# Side-chain edits in a minibinder against a CheW-like domain

The target is a CheW-like domain-containing protein from Oceanospirillales.

Target sequence: MSTPFELLLDLDQRARANSDGLPAQQDLKQYWSGVGFSLAGERCVAPLSEVAEILHVPDSITLVPGVKSWMKGVANSRGRLLLVMDLGEFLGLEPSSASTTRRILVLEQGDLICGLIVDGVQGMQHFEADTFSDCIPASTSEALQPFLAGSYQREASYLVFSLFTLAEHASFMQVALETA

Starting binder sequence: SMTDRIRRRAQEVFDAMRKLGLSRYLGRMILAYTENYLRRYSDEKSLRKHMDFLNHVMKLIEEAAAQ

All structures and binding changes here are computed predictions, unconfirmed by measurement.

## 1. Y25→W

Y25, in the binder's second helix, rests against the target's D111 and L112. Where does the Y25→W variant stand against the starting sequence in predicted binding?

Prediction: Ahead. W25 keeps those contacts and also reaches target L83 and M173, while binder L26 loses target V74. The larger ring probably covers more of this nonpolar patch. This variant becomes the parent sequence.

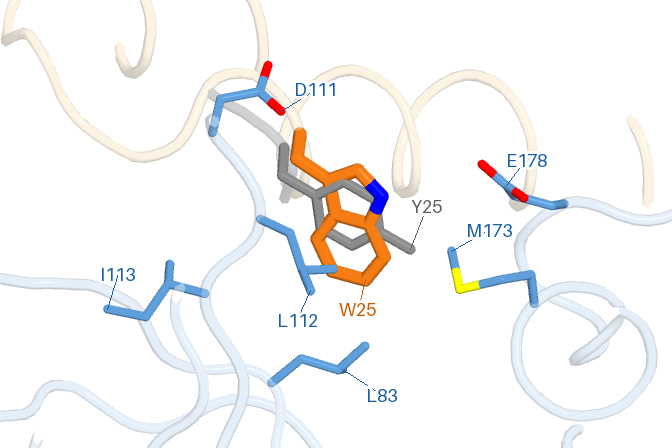
Y25→W, with the old side chain gray, the new one orange, and target residues including L83, D111, L112 and M173 blue. Dashes in these pictures mark polar contacts in a single prediction; the description keeps to bonds found in a majority of the models.

## 2. S23→M

S23, in a binder loop, hydrogen-bonds to the backbone of target D111. Is S23→M expected to help or harm binding?

Prediction: It harms. M23 meets target L81 and I113, but the hydrogen bond goes, and binder L60 loses target L81. A small polar residue may suit this loop better, and S23 stays.

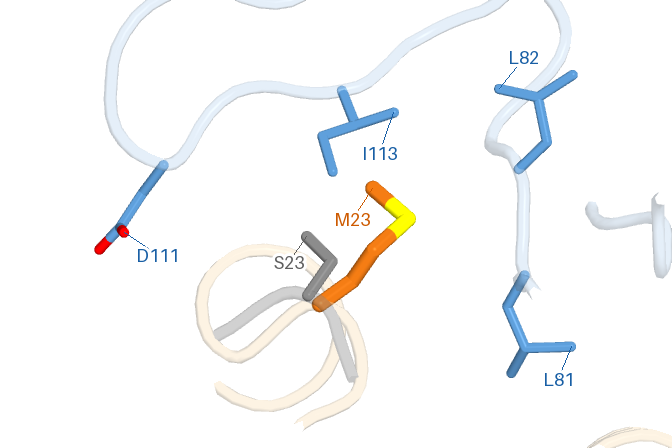
S23→M beside target L81, L82, D111 and I113.

## 3. M17→W

From the binder's first helix, M17 touches target L81. Does M17→W help or hurt modelled binding?

Prediction: It hurts badly. The variant has no reliable placement on the target, so there are no contacts to interpret. Perhaps a rigid indole cannot fit where flexible methionine does. M17 is kept.

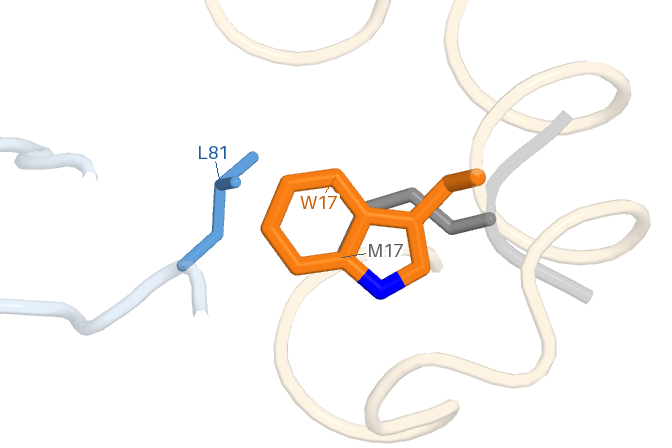
M17→W beside target L81.

## 4. L26→F

In the parent sequence, L26 of the second helix lies against target L81 and L83. Does predicted binding rise after L26→F?

Prediction: No, it falls. F26 retains both leucines and adds target V74, so the contacts alone do not explain the drop. A flat ring may fit here less comfortably than branched leucine, which stays.

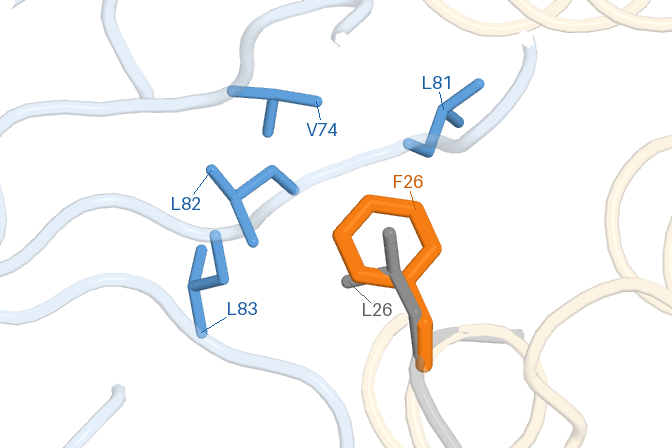
L26→F among target V74, L81, L82 and L83.

## 5. I61→W

I61, in the binder's third helix, also touches target L81. Where does I61→W leave predicted binding relative to the parent sequence?

Prediction: Far behind. No trustworthy bound arrangement emerges. As at binder position 17, the space around target L81 seems too tight for tryptophan. I61 remains.

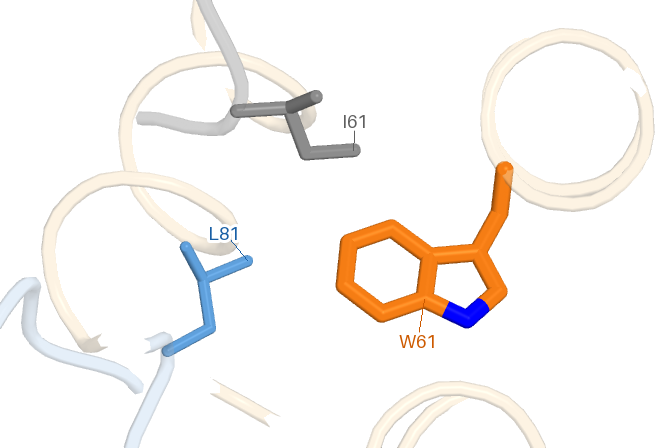
I61→W, overlaid on the pose of the parent sequence, beside target L81.

## 6. L60→M + A64→I

On the binder's third helix, L60 contacts target V74, A75 and L81, and A64 contacts target G79. Is L60→M + A64→I expected to help or harm binding?

Prediction: It helps. M60 adds target N76 to leucine's contacts, and I64 spans target N76, G79, R80 and L81. Elsewhere, binder L22 gains target L81 and binder F53 gains target V74. Isoleucine plausibly fills space that alanine leaves empty, though this variant alone cannot divide the credit. Both edits enter the parent sequence.

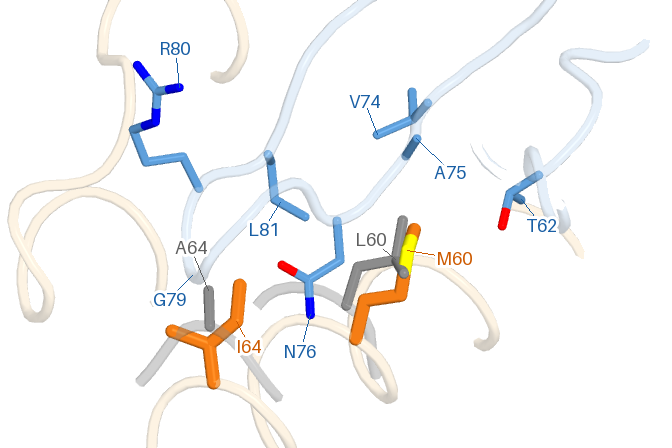
L60→M + A64→I with target residues including V74, N76, G79, R80 and L81.

## 7. M60→F

Binder M60 now lies across target V74, A75, N76 and L81. Does M60→F help or hurt computed binding?

Prediction: It hurts. F60 holds those contacts and adds target T62, and binder V57 gains target V74. Touching more residues need not mean fitting better: the stiff ring may sit awkwardly against these strands. M60 is retained.

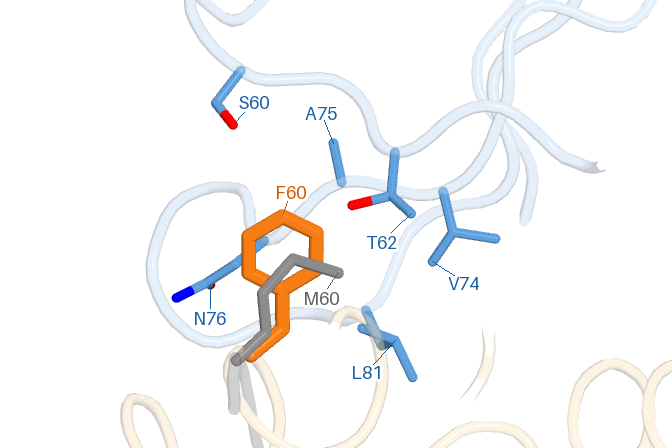
M60→F with target residues including T62, V74, A75, N76 and L81.

## 8. M60→W

Tryptophan is a still larger replacement for binder M60, at the same spot over target V74, A75, N76 and L81. Does predicted binding rise after M60→W?

Prediction: No, it falls sharply, even though W60 extends its reach to target S60, I61 and T62. The penalty grows from phenylalanine to tryptophan, which suggests limited room for aromatic bulk. The parent sequence keeps M60.

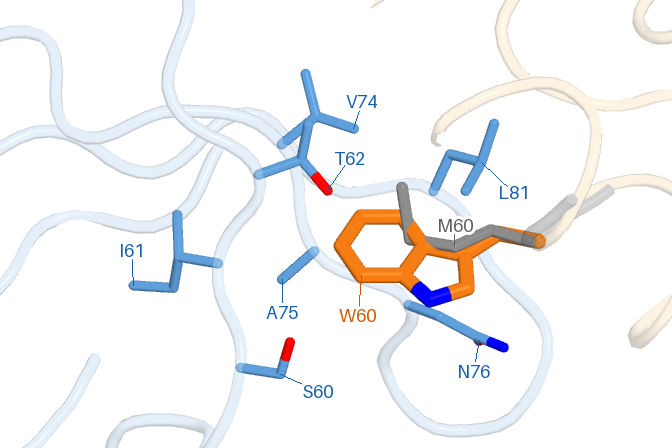
M60→W with target S60, I61, T62, V74, A75, N76 and L81.

## 9. Y33→F

Y33, in the binder's second helix, touches target V64, P65 and V67 and hydrogen-bonds to the backbone of P65. Where does Y33→F stand against the parent sequence in modelled binding?

Prediction: Ahead. F33 gives up target P65, keeps V64 and V67, and gains M71, L83 and A176. Binder W25, L26 and Y37 also pick up target C114, L82 and G66, respectively. Without its hydroxyl, the ring can probably settle further into nonpolar surroundings, which seems to outweigh the lost hydrogen bond. F33 joins the parent sequence.

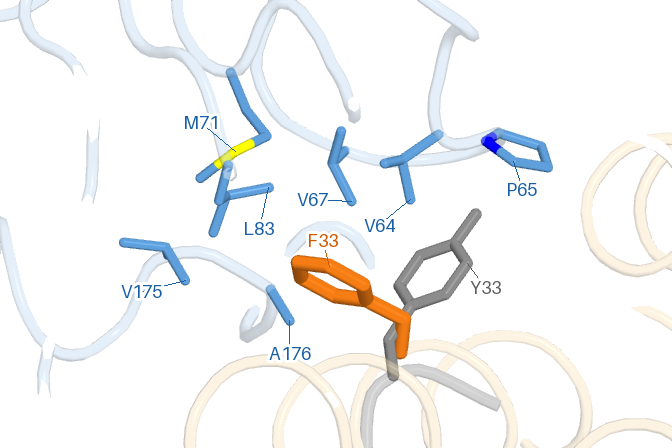
Y33→F with target residues including V64, P65, V67, M71, L83 and A176.

## 10. H50→F

H50, in the binder's third helix, leans on target P65. Is H50→F expected to help or harm binding?

Prediction: Neither, really. F50 touches the same proline. Either ring can apparently provide this contact, with little depending on polarity. H50 stays.

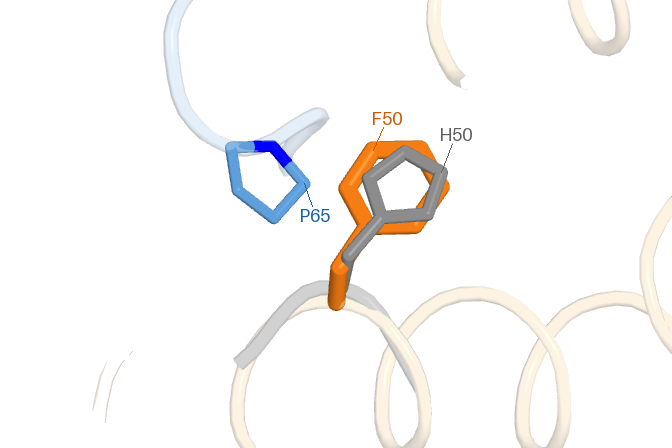
H50→F beside target P65.

## 11. F33→V + F53→T

Binder F33 contacts target V64, V67, M71, L83 and A176. Binder F53, in the third helix, covers target T62 through P65 and V74. Does F33→V + F53→T help or hurt predicted binding?

Prediction: It hurts greatly. V33 reaches only target V67 and L177, while T53 touches target V64 and P65 and hydrogen-bonds to the backbone of L63. Binder W25 loses target I113 and C114, and binder L26 loses target L82.

New contacts from binder S23 and R24 to target D111, and from binder M29 to target L83, do not compensate. Lost aromatic packing is the likely cause, though each edit's share is unknown. Neither is kept.

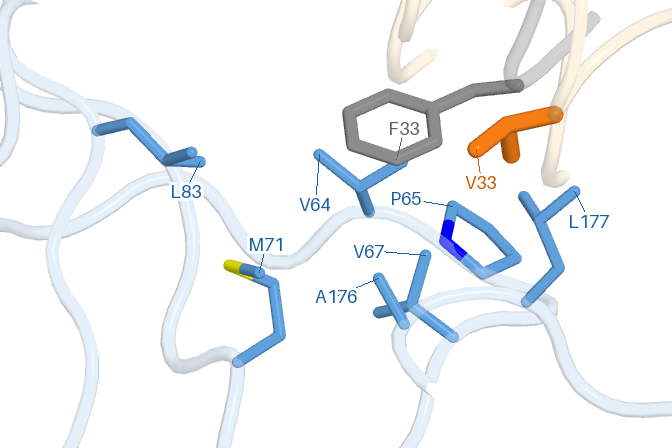
F33→V with target residues including V64, V67, M71, L83, A176 and L177.

## 12. H50→M + H56→N

Along the binder's third helix, H50 touches target P65 and H56 touches target T62. Does computed binding rise after H50→M + H56→N?

Prediction: No, it stays about flat. M50 still meets P65, N56 only grazes T62, and binder K49 loses target P65. These contacts appear to contribute little. The parent sequence retains both histidines.

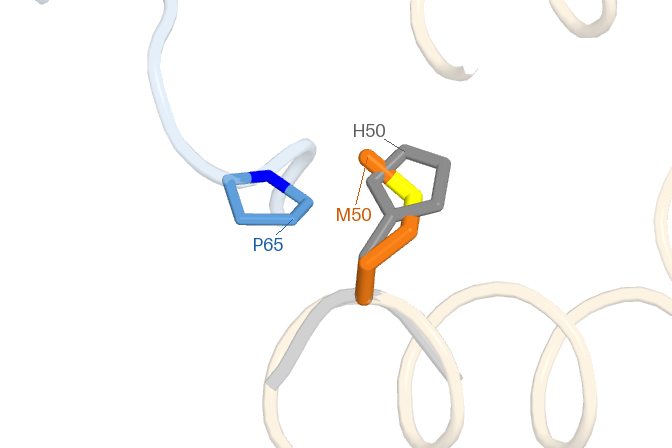
H50→M beside target P65.

## 13. R28→G

R28, in the binder's second helix, forms a salt bridge with target D111. Where does R28→G leave predicted binding relative to the parent sequence?

Prediction: Roughly level. G28 makes no lasting contact with the target, while binder S23 gains a hydrogen bond to the backbone of target D111 and binder A32 meets target L177. The bridge may be worth little, or the new contacts may offset its loss. R28 stays.

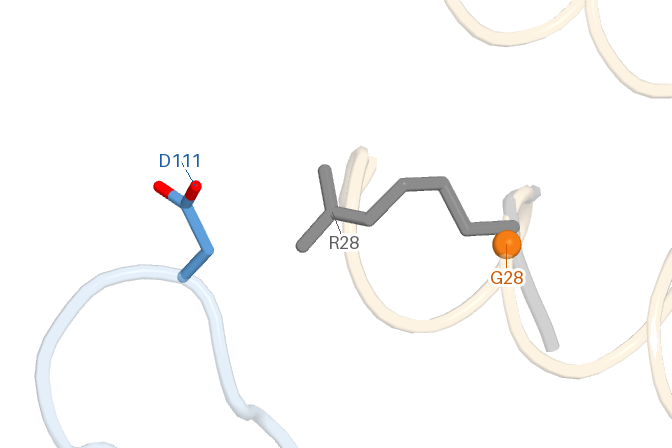
R28→G beside target D111.

## 14. R28→E

Glutamate reverses the charge of binder R28, the partner of target D111. Is R28→E expected to help or harm binding?

Prediction: Neither, to any clear degree. E28 has no persistent target partner. Binder S23 again bonds to the backbone of target D111, and binder L26 loses target V74 and L82. With both removal and reversal tolerated, the salt bridge looks dispensable, as ion pairs open to water often are. The edit is not carried forward.

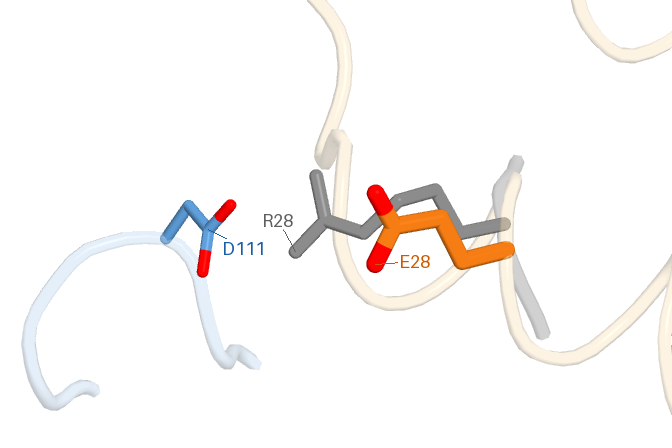
R28→E beside target D111.

## 15. M60→L

Binder M60 touches target V74, A75, N76 and L81. With binder I64 still in place, does the reversion M60→L help or hurt modelled binding?

Prediction: Neither. L60 contacts only target L81, yet does about as well. This suggests that A64→I supplies most of the gain in variant 6, and that either aliphatic side chain suits position 60. M60 remains.

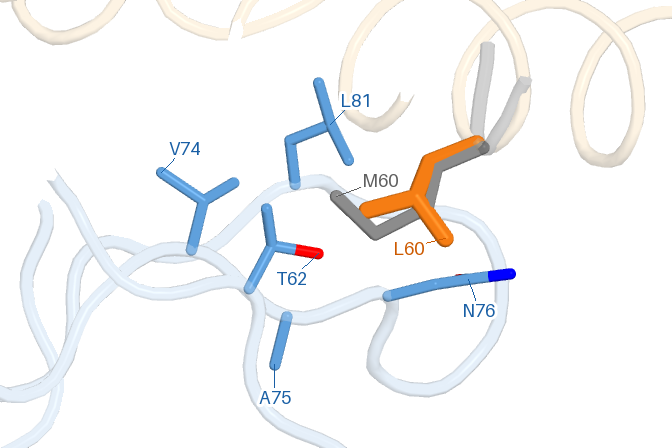
M60→L with target T62, V74, A75, N76 and L81.

## 16. F53→V

Binder F53 lies along target T62, L63, V64 and P65 and reaches V74. Does predicted binding rise after F53→V?

Prediction: No, it falls steeply. V53 retains only target P65. Binder W25 loses target I113, although binder S23 gains its bond to the backbone of target D111. Valine is nonpolar but probably too short to cover this loop. Shortening position 53 could likewise account for the drop in variant 11, so the separate cost of F33→V remains unknown. F53 is kept.

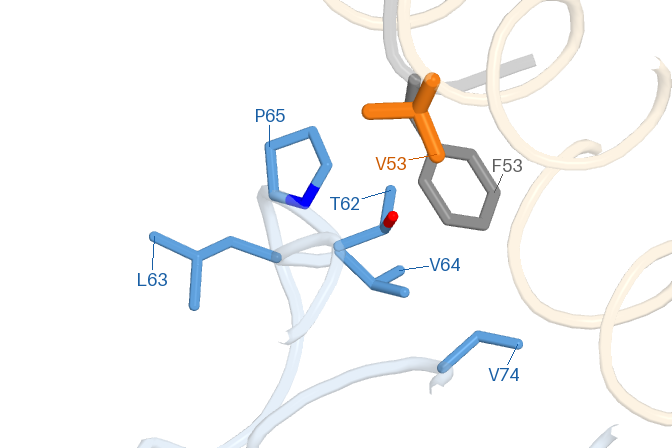
F53→V with target T62, L63, V64, P65 and V74.

## What this target wants from a binder

The best design overall is variant 9, which carries Y25→W + Y33→F + L60→M + A64→I. It is predicted to bind far better than the starting sequence, and its interface is modelled with confidence.

Final sequence: SMTDRIRRRAQEVFDAMRKLGLSRWLGRMILAFTENYLRRYSDEKSLRKHMDFLNHVMKMIEEIAAQ

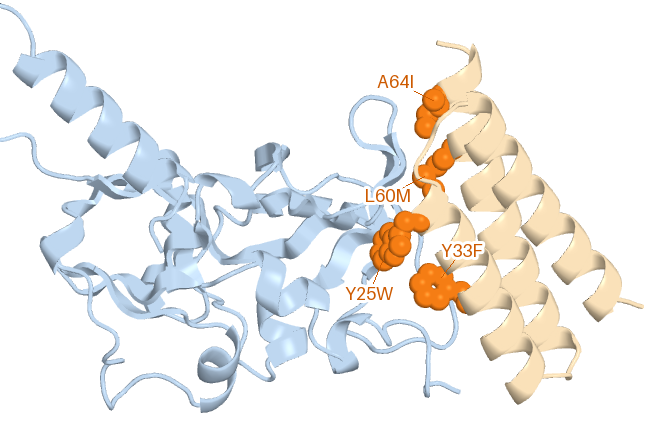
The whole final complex, with the target pale blue, the binder pale orange, and side chains that differ from the start as orange spheres.

The predictions favor a largely nonpolar interface built around aromatic residues at binder positions 25, 33 and 53. Tryptophan at 25 covers target L83 and D111 through C114. Phenylalanine is preferred to tyrosine at 33, among target V64, V67, M71, L83 and A176. Phenylalanine at 53 spans the target loop from T62 to P65.

Around target L81, the predictions favor aliphatic side chains on the binder: M17, L26, I61, methionine or leucine at 60, and probably isoleucine over alanine at 64. Binder positions 28, 50 and 56 tolerate the replacements tried, including loss of the salt bridge.

The edits to avoid, on these predictions, are tryptophan at binder positions 17, 60 or 61, phenylalanine at 26 or 60, methionine in place of the small polar S23, and a short side chain at 53.